Biochemist: This site on deoxyuridine 5'-triphosphate nucleotidohydrolase from Bacillota mixes charged side chains, exposed backbone and small hydrophobic patches. How does a nanobody cover the greasy parts while repaying the polar groups for the water they lose?

The target sequence is: MTVDVTTVSDKVGDTVQYPFYATEGAAGMDLCACLEQEIVLEPGARVQVPTGIAIKMPPGVVALLFPRSGNAWRSGITLSNAVGVVDQDYIGEIKVLLTNLGDKPFPVRPGDRVAQMVFLPVLQARLNLVDELESTERGSGGFGSTGR

The starting nanobody is: QVQLQESGGGLVQAGGSLRLSCAASGSTYSINWMGWYRQAPGKEREFVAGINDDGGTNYADSVKGRFTISRDNAKNTVYLQMNSLKPEDTAVYYCAVQVAVVLSPRSSRIEIYRYWGQGTQVTVSS

Structure prediction before any mutation:
Amino acid sequence: MTVDVTTVSDKVGDTVQYPFYATEGAAGMDLCACLEQEIVLEPGARVQVPTGIAIKMPPGVVALLFPRSGNAWRSGITLSNAVGVVDQDYIGEIKVLLTNLGDKPFPVRPGDRVAQMVFLPVLQARLNLVDELESTERGSGGFGSTGR
Amino acid sequence: QVQLQESGGGLVQAGGSLRLSCAASGSTYSINWMGWYRQAPGKEREFVAGINDDGGTNYADSVKGRFTISRDNAKNTVYLQMNSLKPEDTAVYYCAVQVAVVLSPRSSRIEIYRYWGQGTQVTVSS
Repeated sequence: MTVDVTTVSDKVGDTVQYPFYATEGAAGMDLCACLEQEIVLEPGARVQVPTGIAIKMPPGVVALLFPRSGNAWRSGITLSNAVGVVDQDYIGEIKVLLTNLGDKPFPVRPGDRVAQMVFLPVLQARLNLVDELESTERGSGGFGSTGR
Repeated sequence: QVQLQESGGGLVQAGGSLRLSCAASGSTYSINWMGWYRQAPGKEREFVAGINDDGGTNYADSVKGRFTISRDNAKNTVYLQMNSLKPEDTAVYYCAVQVAVVLSPRSSRIEIYRYWGQGTQVTVSS
């Protein structure tokens, strides 16, 4: 699958890497902080970290942003929105919403890998409002319930 | 340029209370985080408590249940209510703020600036 990418900062491809797969089997691309200088993410604080890139996906694809597990385990760093959702029609700069759940300041340096990006096929639902849902054998319960 | 003015430090007996205040002035941008650090003689500066602009708080384990942080966004002032003080709470307490500056709305370029107060002494006697 091909995803179009453009840069919105001249730092990308110079001091900041393009998104990349770290290993041949990686499910996500690493996203790098596109910053002028080191910042400090205070305990409990939230920041939007720019990546210096924008993407355009083919139809029916979503990009999801996840925390890096090493940052979460060692430092309590996660994404403020749990998972970032990049819609197919969003062509603005991708930003990573970091939060520090730890009790120590966390430095973020230019070029640091701050999230991972995973591409997935996605369905868009059309909701049909009804007065009642049709009965099923399971209903709203477990094995003991019947759709009677 | 942000300037920070702390007040409310002093000498207090163990089990007592103090309320620290820190007023921020000179910022043309919203202050997204305000907090307190402390430094005892011969020790590294350590985090005490922090508060986001939406009221979300975070505390060091050593002060949970005893200290309460709050802020007044209209006055850009942060408060630290310190109850049940112990001799190990003796330190210089520093106010800190974080300001996010949008350098380019079109490109969403953001710089984060961190400012420190001069510190206020808190001494807890037995």

Structural biologist: Every structure and outcome here comes from prediction, and none from measurement. Numbering runs sequentially along each chain, without an antibody scheme.

At the start, binder W33, N52 and N58 gather around the turn at target P43 and G44. Binder Y37 hydrogen-bonds to target E42, and binder D54, R109 and R114 form salt bridges with target R46, E36 and E42, respectively.

Biochemist: What does N52D+N58A, in the nanobody's CDR2, do?

Structural biologist: This mutant is a poorer predicted binder than the start. N52 donates a hydrogen bond or accepts one at the backbone of target G44 and rests against target R46, while N58 lies on target P43 and G44. The mutant cannot be placed reliably, so its contacts are unknown. Either lost amide could be responsible.

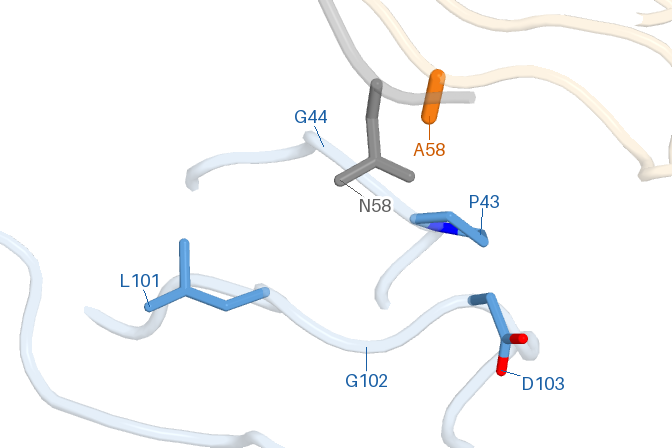
Binder N58A near target P43, G44 and D103, with the old side chain gray, the new one orange and target residues blue. Throughout, dashed lines are the polar contacts of just the one model drawn; the discussion ignores those that don't recur across predictions.

Biochemist: And N58G alone?

Structural biologist: Predicted binding is greatly reduced against the start. Glycine removes the side chain lying on target P43 and G44, and no dependable pose emerges. Lost packing or a looser backbone may matter in this sequence context.

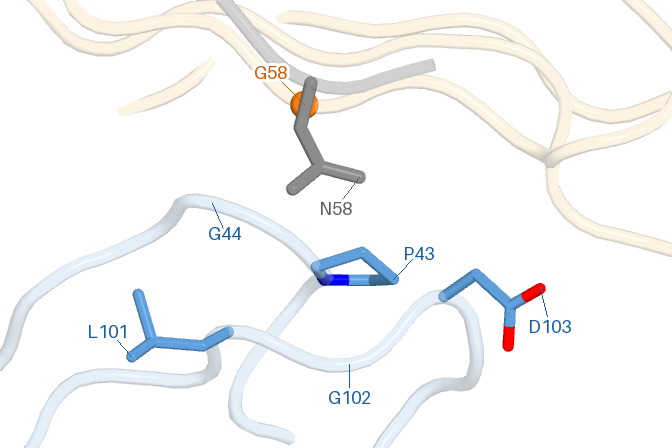
Binder N58G beside target P43, G44 and D103.

Biochemist: What about R114I, in CDR3?

Structural biologist: It is expected to hurt badly. R114 both leans on target E42 and pairs with its charge. Isoleucine has nothing to offer a carboxylate, which may be why the mutant finds no convincing position.

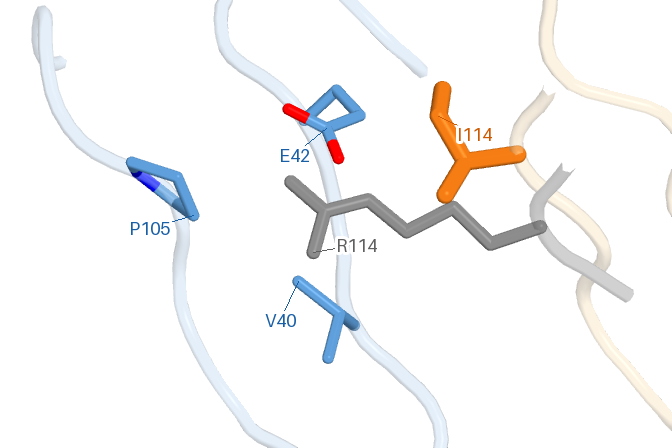
Binder R114I with target V40, E42 and P105.

Biochemist: How does R114T compare with the start?

Structural biologist: It too is predicted to be very damaging, and its placement is uncertain. Threonine is polar, but short and neutral. That suggests target E42 calls for arginine's reach or charge, beyond polarity alone.

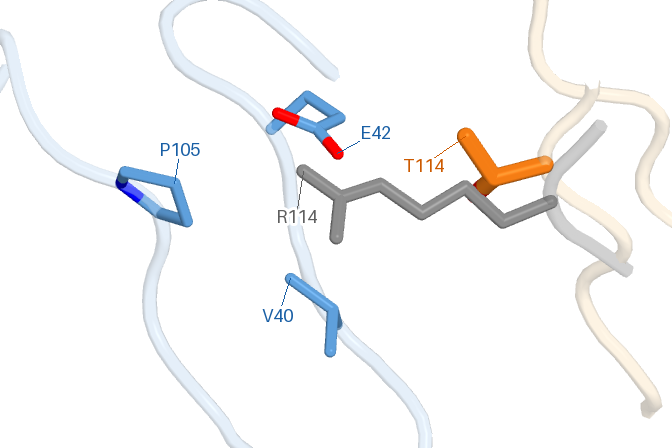
Binder R114T with target V40, E42 and P105.

Biochemist: What happens with A100V, also in CDR3?

Structural biologist: Predicted binding is improved, and this becomes the running best. Neither alanine nor valine keeps a contact with the target. Elsewhere, binder I110 settles against target L35 and P50, while binder S108 loses its hydrogen bond to target K95. The bulkier, branched valine may act indirectly by shaping the loop.

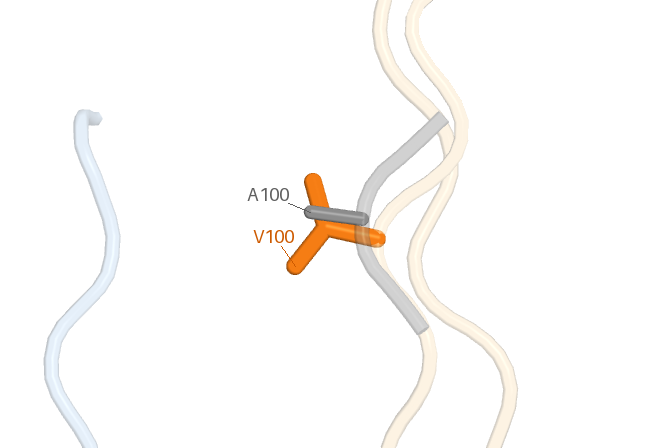
Binder A100V, with no target residue near enough to draw.

Biochemist: Building on that, what of S108G+I110L in the same loop?

Structural biologist: The pair is predicted to be harmful. In the running best, S108 touches target P50, and I110 covers target L35 and P50. Afterwards, G108 only grazes target K95, and L110 only brushes target Q48. Added flexibility or altered branching could draw the loop off that hydrophobic patch, but the two cannot be separated.

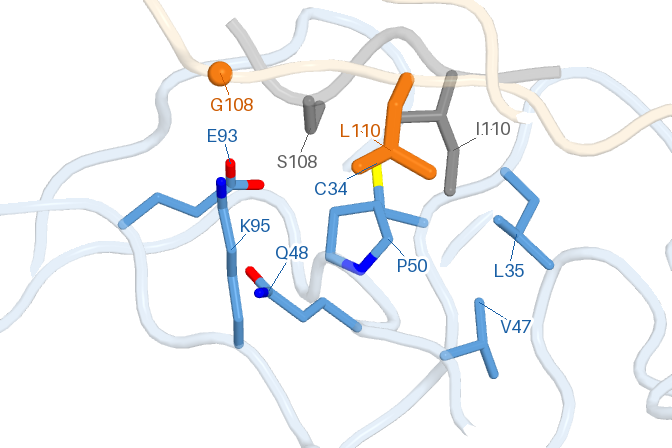
Binder S108G+I110L near target L35, Q48, P50 and K95.

Biochemist: And I112V, further along CDR3?

Structural biologist: This is a better predicted binder, so I112V joins A100V in the running best. Isoleucine contacts target I39 and V47, whereas valine, one carbon smaller, keeps only I39. Binder R114 also stops packing against target E42, though their salt bridge remains. These losses do not explain the gain; perhaps the smaller residue lets the loop sit more comfortably.

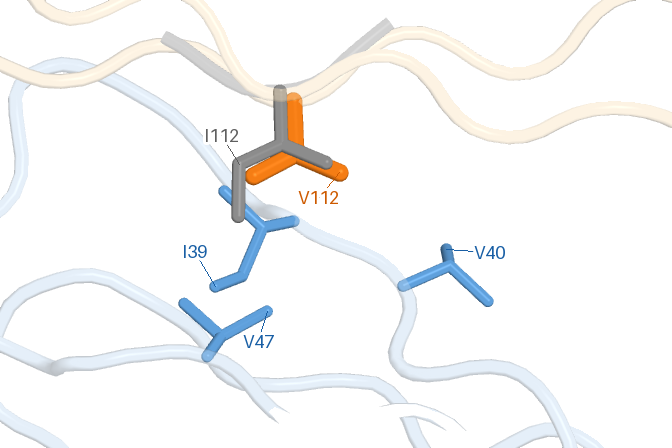
Binder I112V beside target I39, V40 and V47.

Biochemist: Back in CDR2, how does D54I+N58G fare?

Structural biologist: It is predicted to be advantageous, and both replacements are carried forward. D54's salt bridge with target R46 gives way to I54 packing against that arginine, and binder D53 takes over the charge pairing. Arginine has a hydrocarbon stem and a charged tip, so it can suit both partners.

G58 scarcely reaches target P43 and G44, where N58 rested. Binder N52 gains packing on target G44, binder F47 trades target D103 for P105, and binder Q98 loses a hydrogen bond to the backbone of target E42. N58G alone is strongly unfavorable in the starting sequence, so its effect may depend on context. With CDR3 also changed since then, D54I cannot take sole credit.

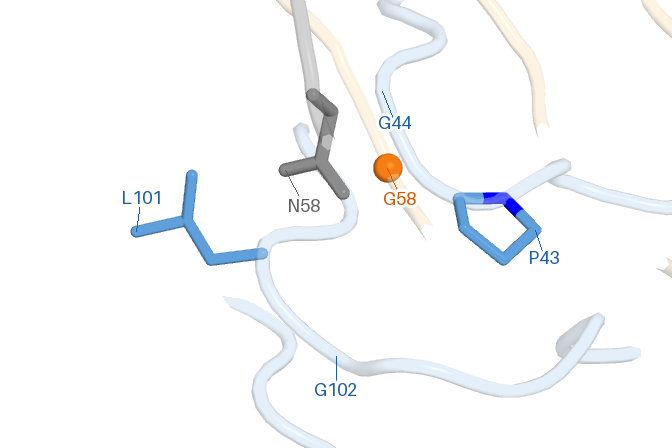
Binder N58G near target P43, G44, L101 and G102.

Biochemist: What does W33F do in CDR1?

Structural biologist: It gives a far poorer predicted binder than the running best. W33 lies against target E42 and A45 and hydrogen-bonds to the backbone of target P43. The mutant has no trustworthy pose. Phenylalanine is smaller and lacks the indole NH, so aromatic character alone seems insufficient.

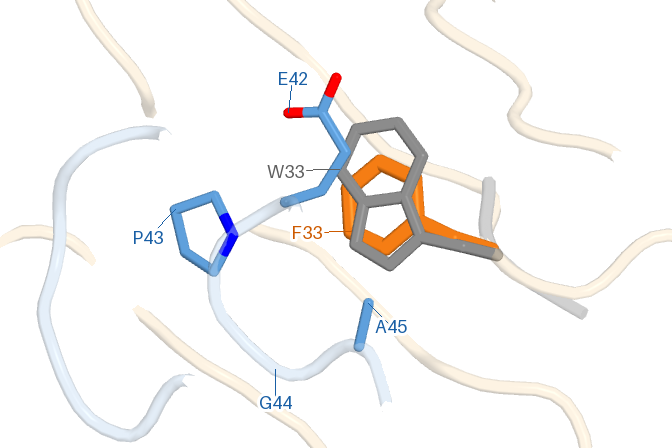
Binder W33F with target E42, P43, G44 and A45.

Biochemist: And R114W?

Structural biologist: Predicted binding is sharply reduced. In the running best, R114 lies along target V40 and pairs with target E42; with tryptophan, the complex is unresolved. All three replacements here remove the positive charge, pointing to the salt bridge as the likely requirement.

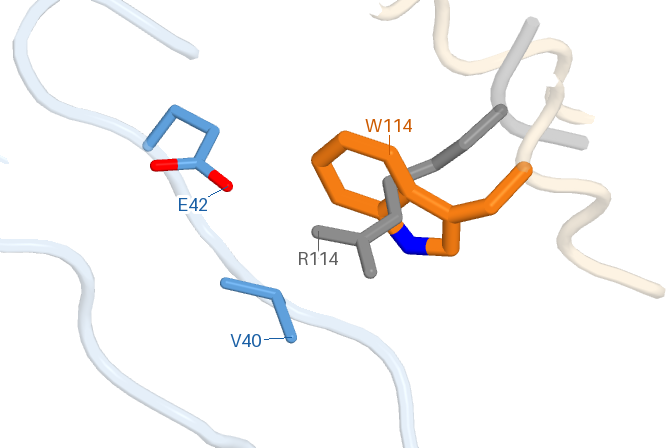
Binder R114W beside target V40 and E42.

Biochemist: How about N52H+S108V, spanning CDR2 and CDR3?

Structural biologist: Together they are expected to hurt severely. N52 nestles against target G44 and bonds to its backbone, while S108 now hydrogen-bonds to target E93. Histidine changes the geometry at the first site, and valine removes the hydroxyl at the second. No reliable pose results, and this pair alone cannot apportion blame.

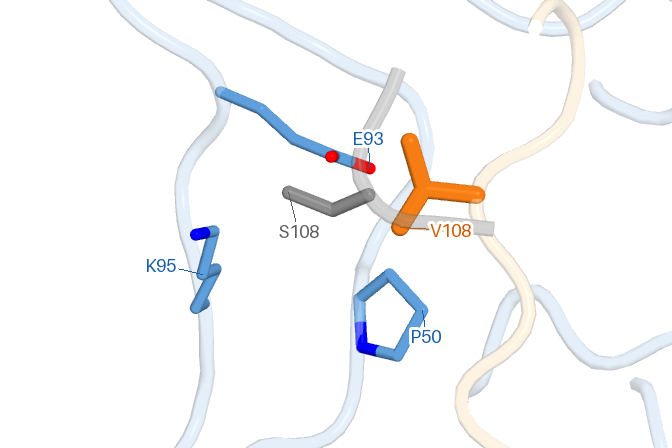
Binder S108V, laid onto the earlier design's pose, near target P50, E93 and K95.

Biochemist: What comes of N32S+G50S, in CDR1 and CDR2?

Structural biologist: The mutant is predicted to be very harmful. Position 32 has no lasting target contact either way. G50 hardly meets target P43, while S50 hydrogen-bonds to its backbone, and binder R109 gains packing on target E36. Binder D61 also moves clear of the like-charged target D103.

However, binder F47 loses its packing on target P105, and binder N52 its packing on target G44. Serine at 50 might displace those neighbors, though N32S could contribute too. An added hydrogen bond does not guarantee a better interface.

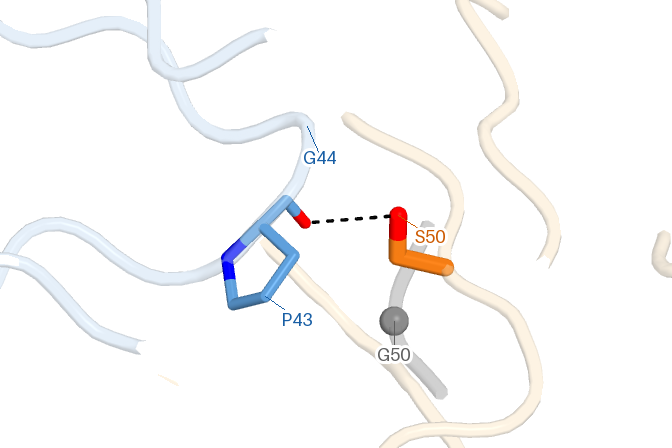
Binder G50S beside target P43 and G44.

Biochemist: What about N52R?

Structural biologist: It is a much poorer predicted binder, with no credible placement. The compact asparagine fits against the backbone of target G44. Arginine is probably too long for that role, and may also be repelled by target R46.

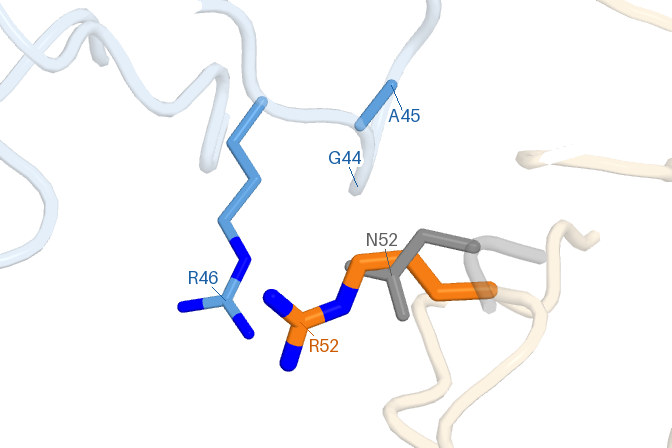
Binder N52R with target G44, A45 and R46.

Biochemist: And Y59H, in CDR2?

Structural biologist: Predicted binding is essentially unchanged, and the running best keeps tyrosine. Either ring makes only glancing contact with target D103, which probably explains the tolerance.

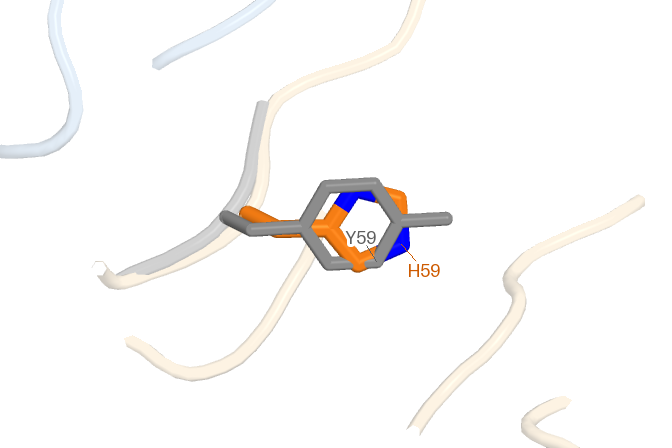
Binder Y59H, with no target residue near enough to draw.

Biochemist: What does N52H do by itself?

Structural biologist: It is predicted to be highly damaging, even without S108V. Again there is no secure pose. Histidine can form hydrogen bonds, but its ring presumably cannot reproduce asparagine's close fit at target G44. The effect of S108V alone remains unknown.

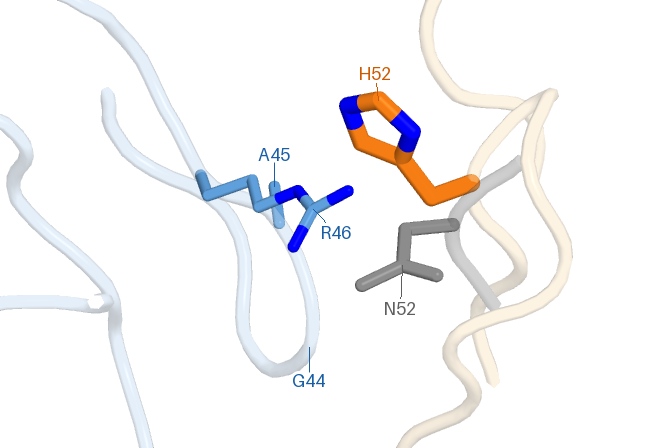
Binder N52H with target G44, A45 and R46.

Biochemist: How does S107L+V112L fare in CDR3?

Structural biologist: Predicted binding is greatly reduced. S107 skims target V8, and L107 skims target V8 and E93, so the leucine may be left largely exposed. L112 keeps valine's contact with target I39 and adds target V47, as isoleucine does. That fits a preference for a smaller residue at 112, but either replacement could cause the loss.

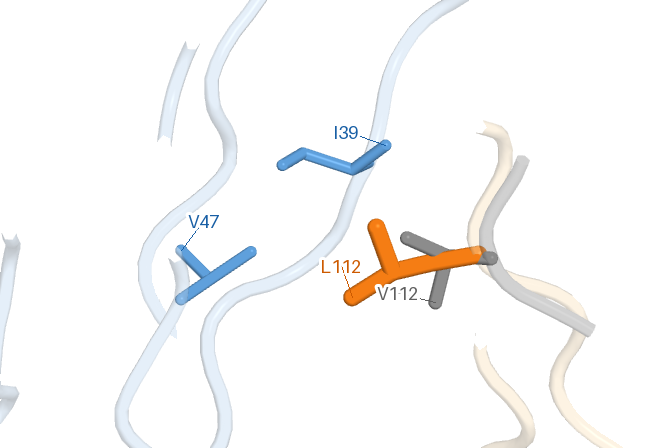
Binder V112L beside target I39 and V47.

Biochemist: Which design is best overall?

Structural biologist: The one carrying D54I+N58G+A100V+I112V. It is a far better predicted binder than the start, with moderate confidence in its modelled interface.

Its sequence is: QVQLQESGGGLVQAGGSLRLSCAASGSTYSINWMGWYRQAPGKEREFVAGINDIGGTGYADSVKGRFTISRDNAKNTVYLQMNSLKPEDTAVYYCAVQVVVVLSPRSSRIEVYRYWGQGTQVTVSS

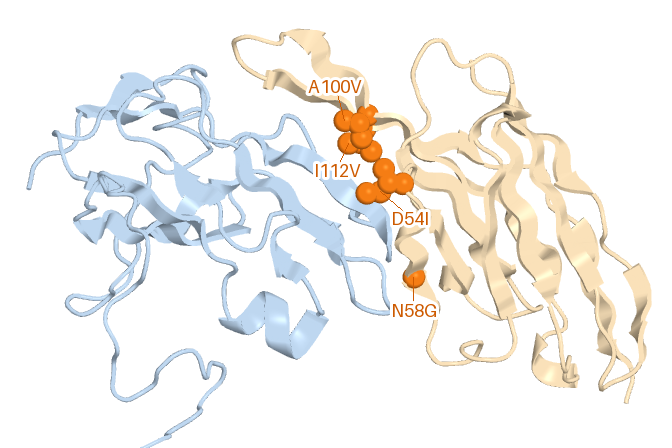
The whole final complex, with the target pale blue, the binder pale orange and side chains that differ from the start as orange spheres.

Biochemist: So what does this target want from a binder?

Structural biologist: The predictions favor precise polar partners around target E42 to G44: tryptophan at binder 33 and asparagine at 52 for the exposed backbone, and arginine at 114 for the carboxylate, supported by binder Y37. In the best design, binder D53 and I54 share target R46, alongside glycine at binder 58, a replacement favored only in combination.

In CDR3, they favor valine at 100, away from direct contact, and valine at 112 against target I39. Binder I110 covers target L35 and P50, while binder S108 and R109 meet target E93 and E36, though no mutant isolates those three.

They argue against removing the charge at binder 114, shrinking the ring at 33 or enlarging 52, and they caution against extra contacts that come at the cost of existing packing.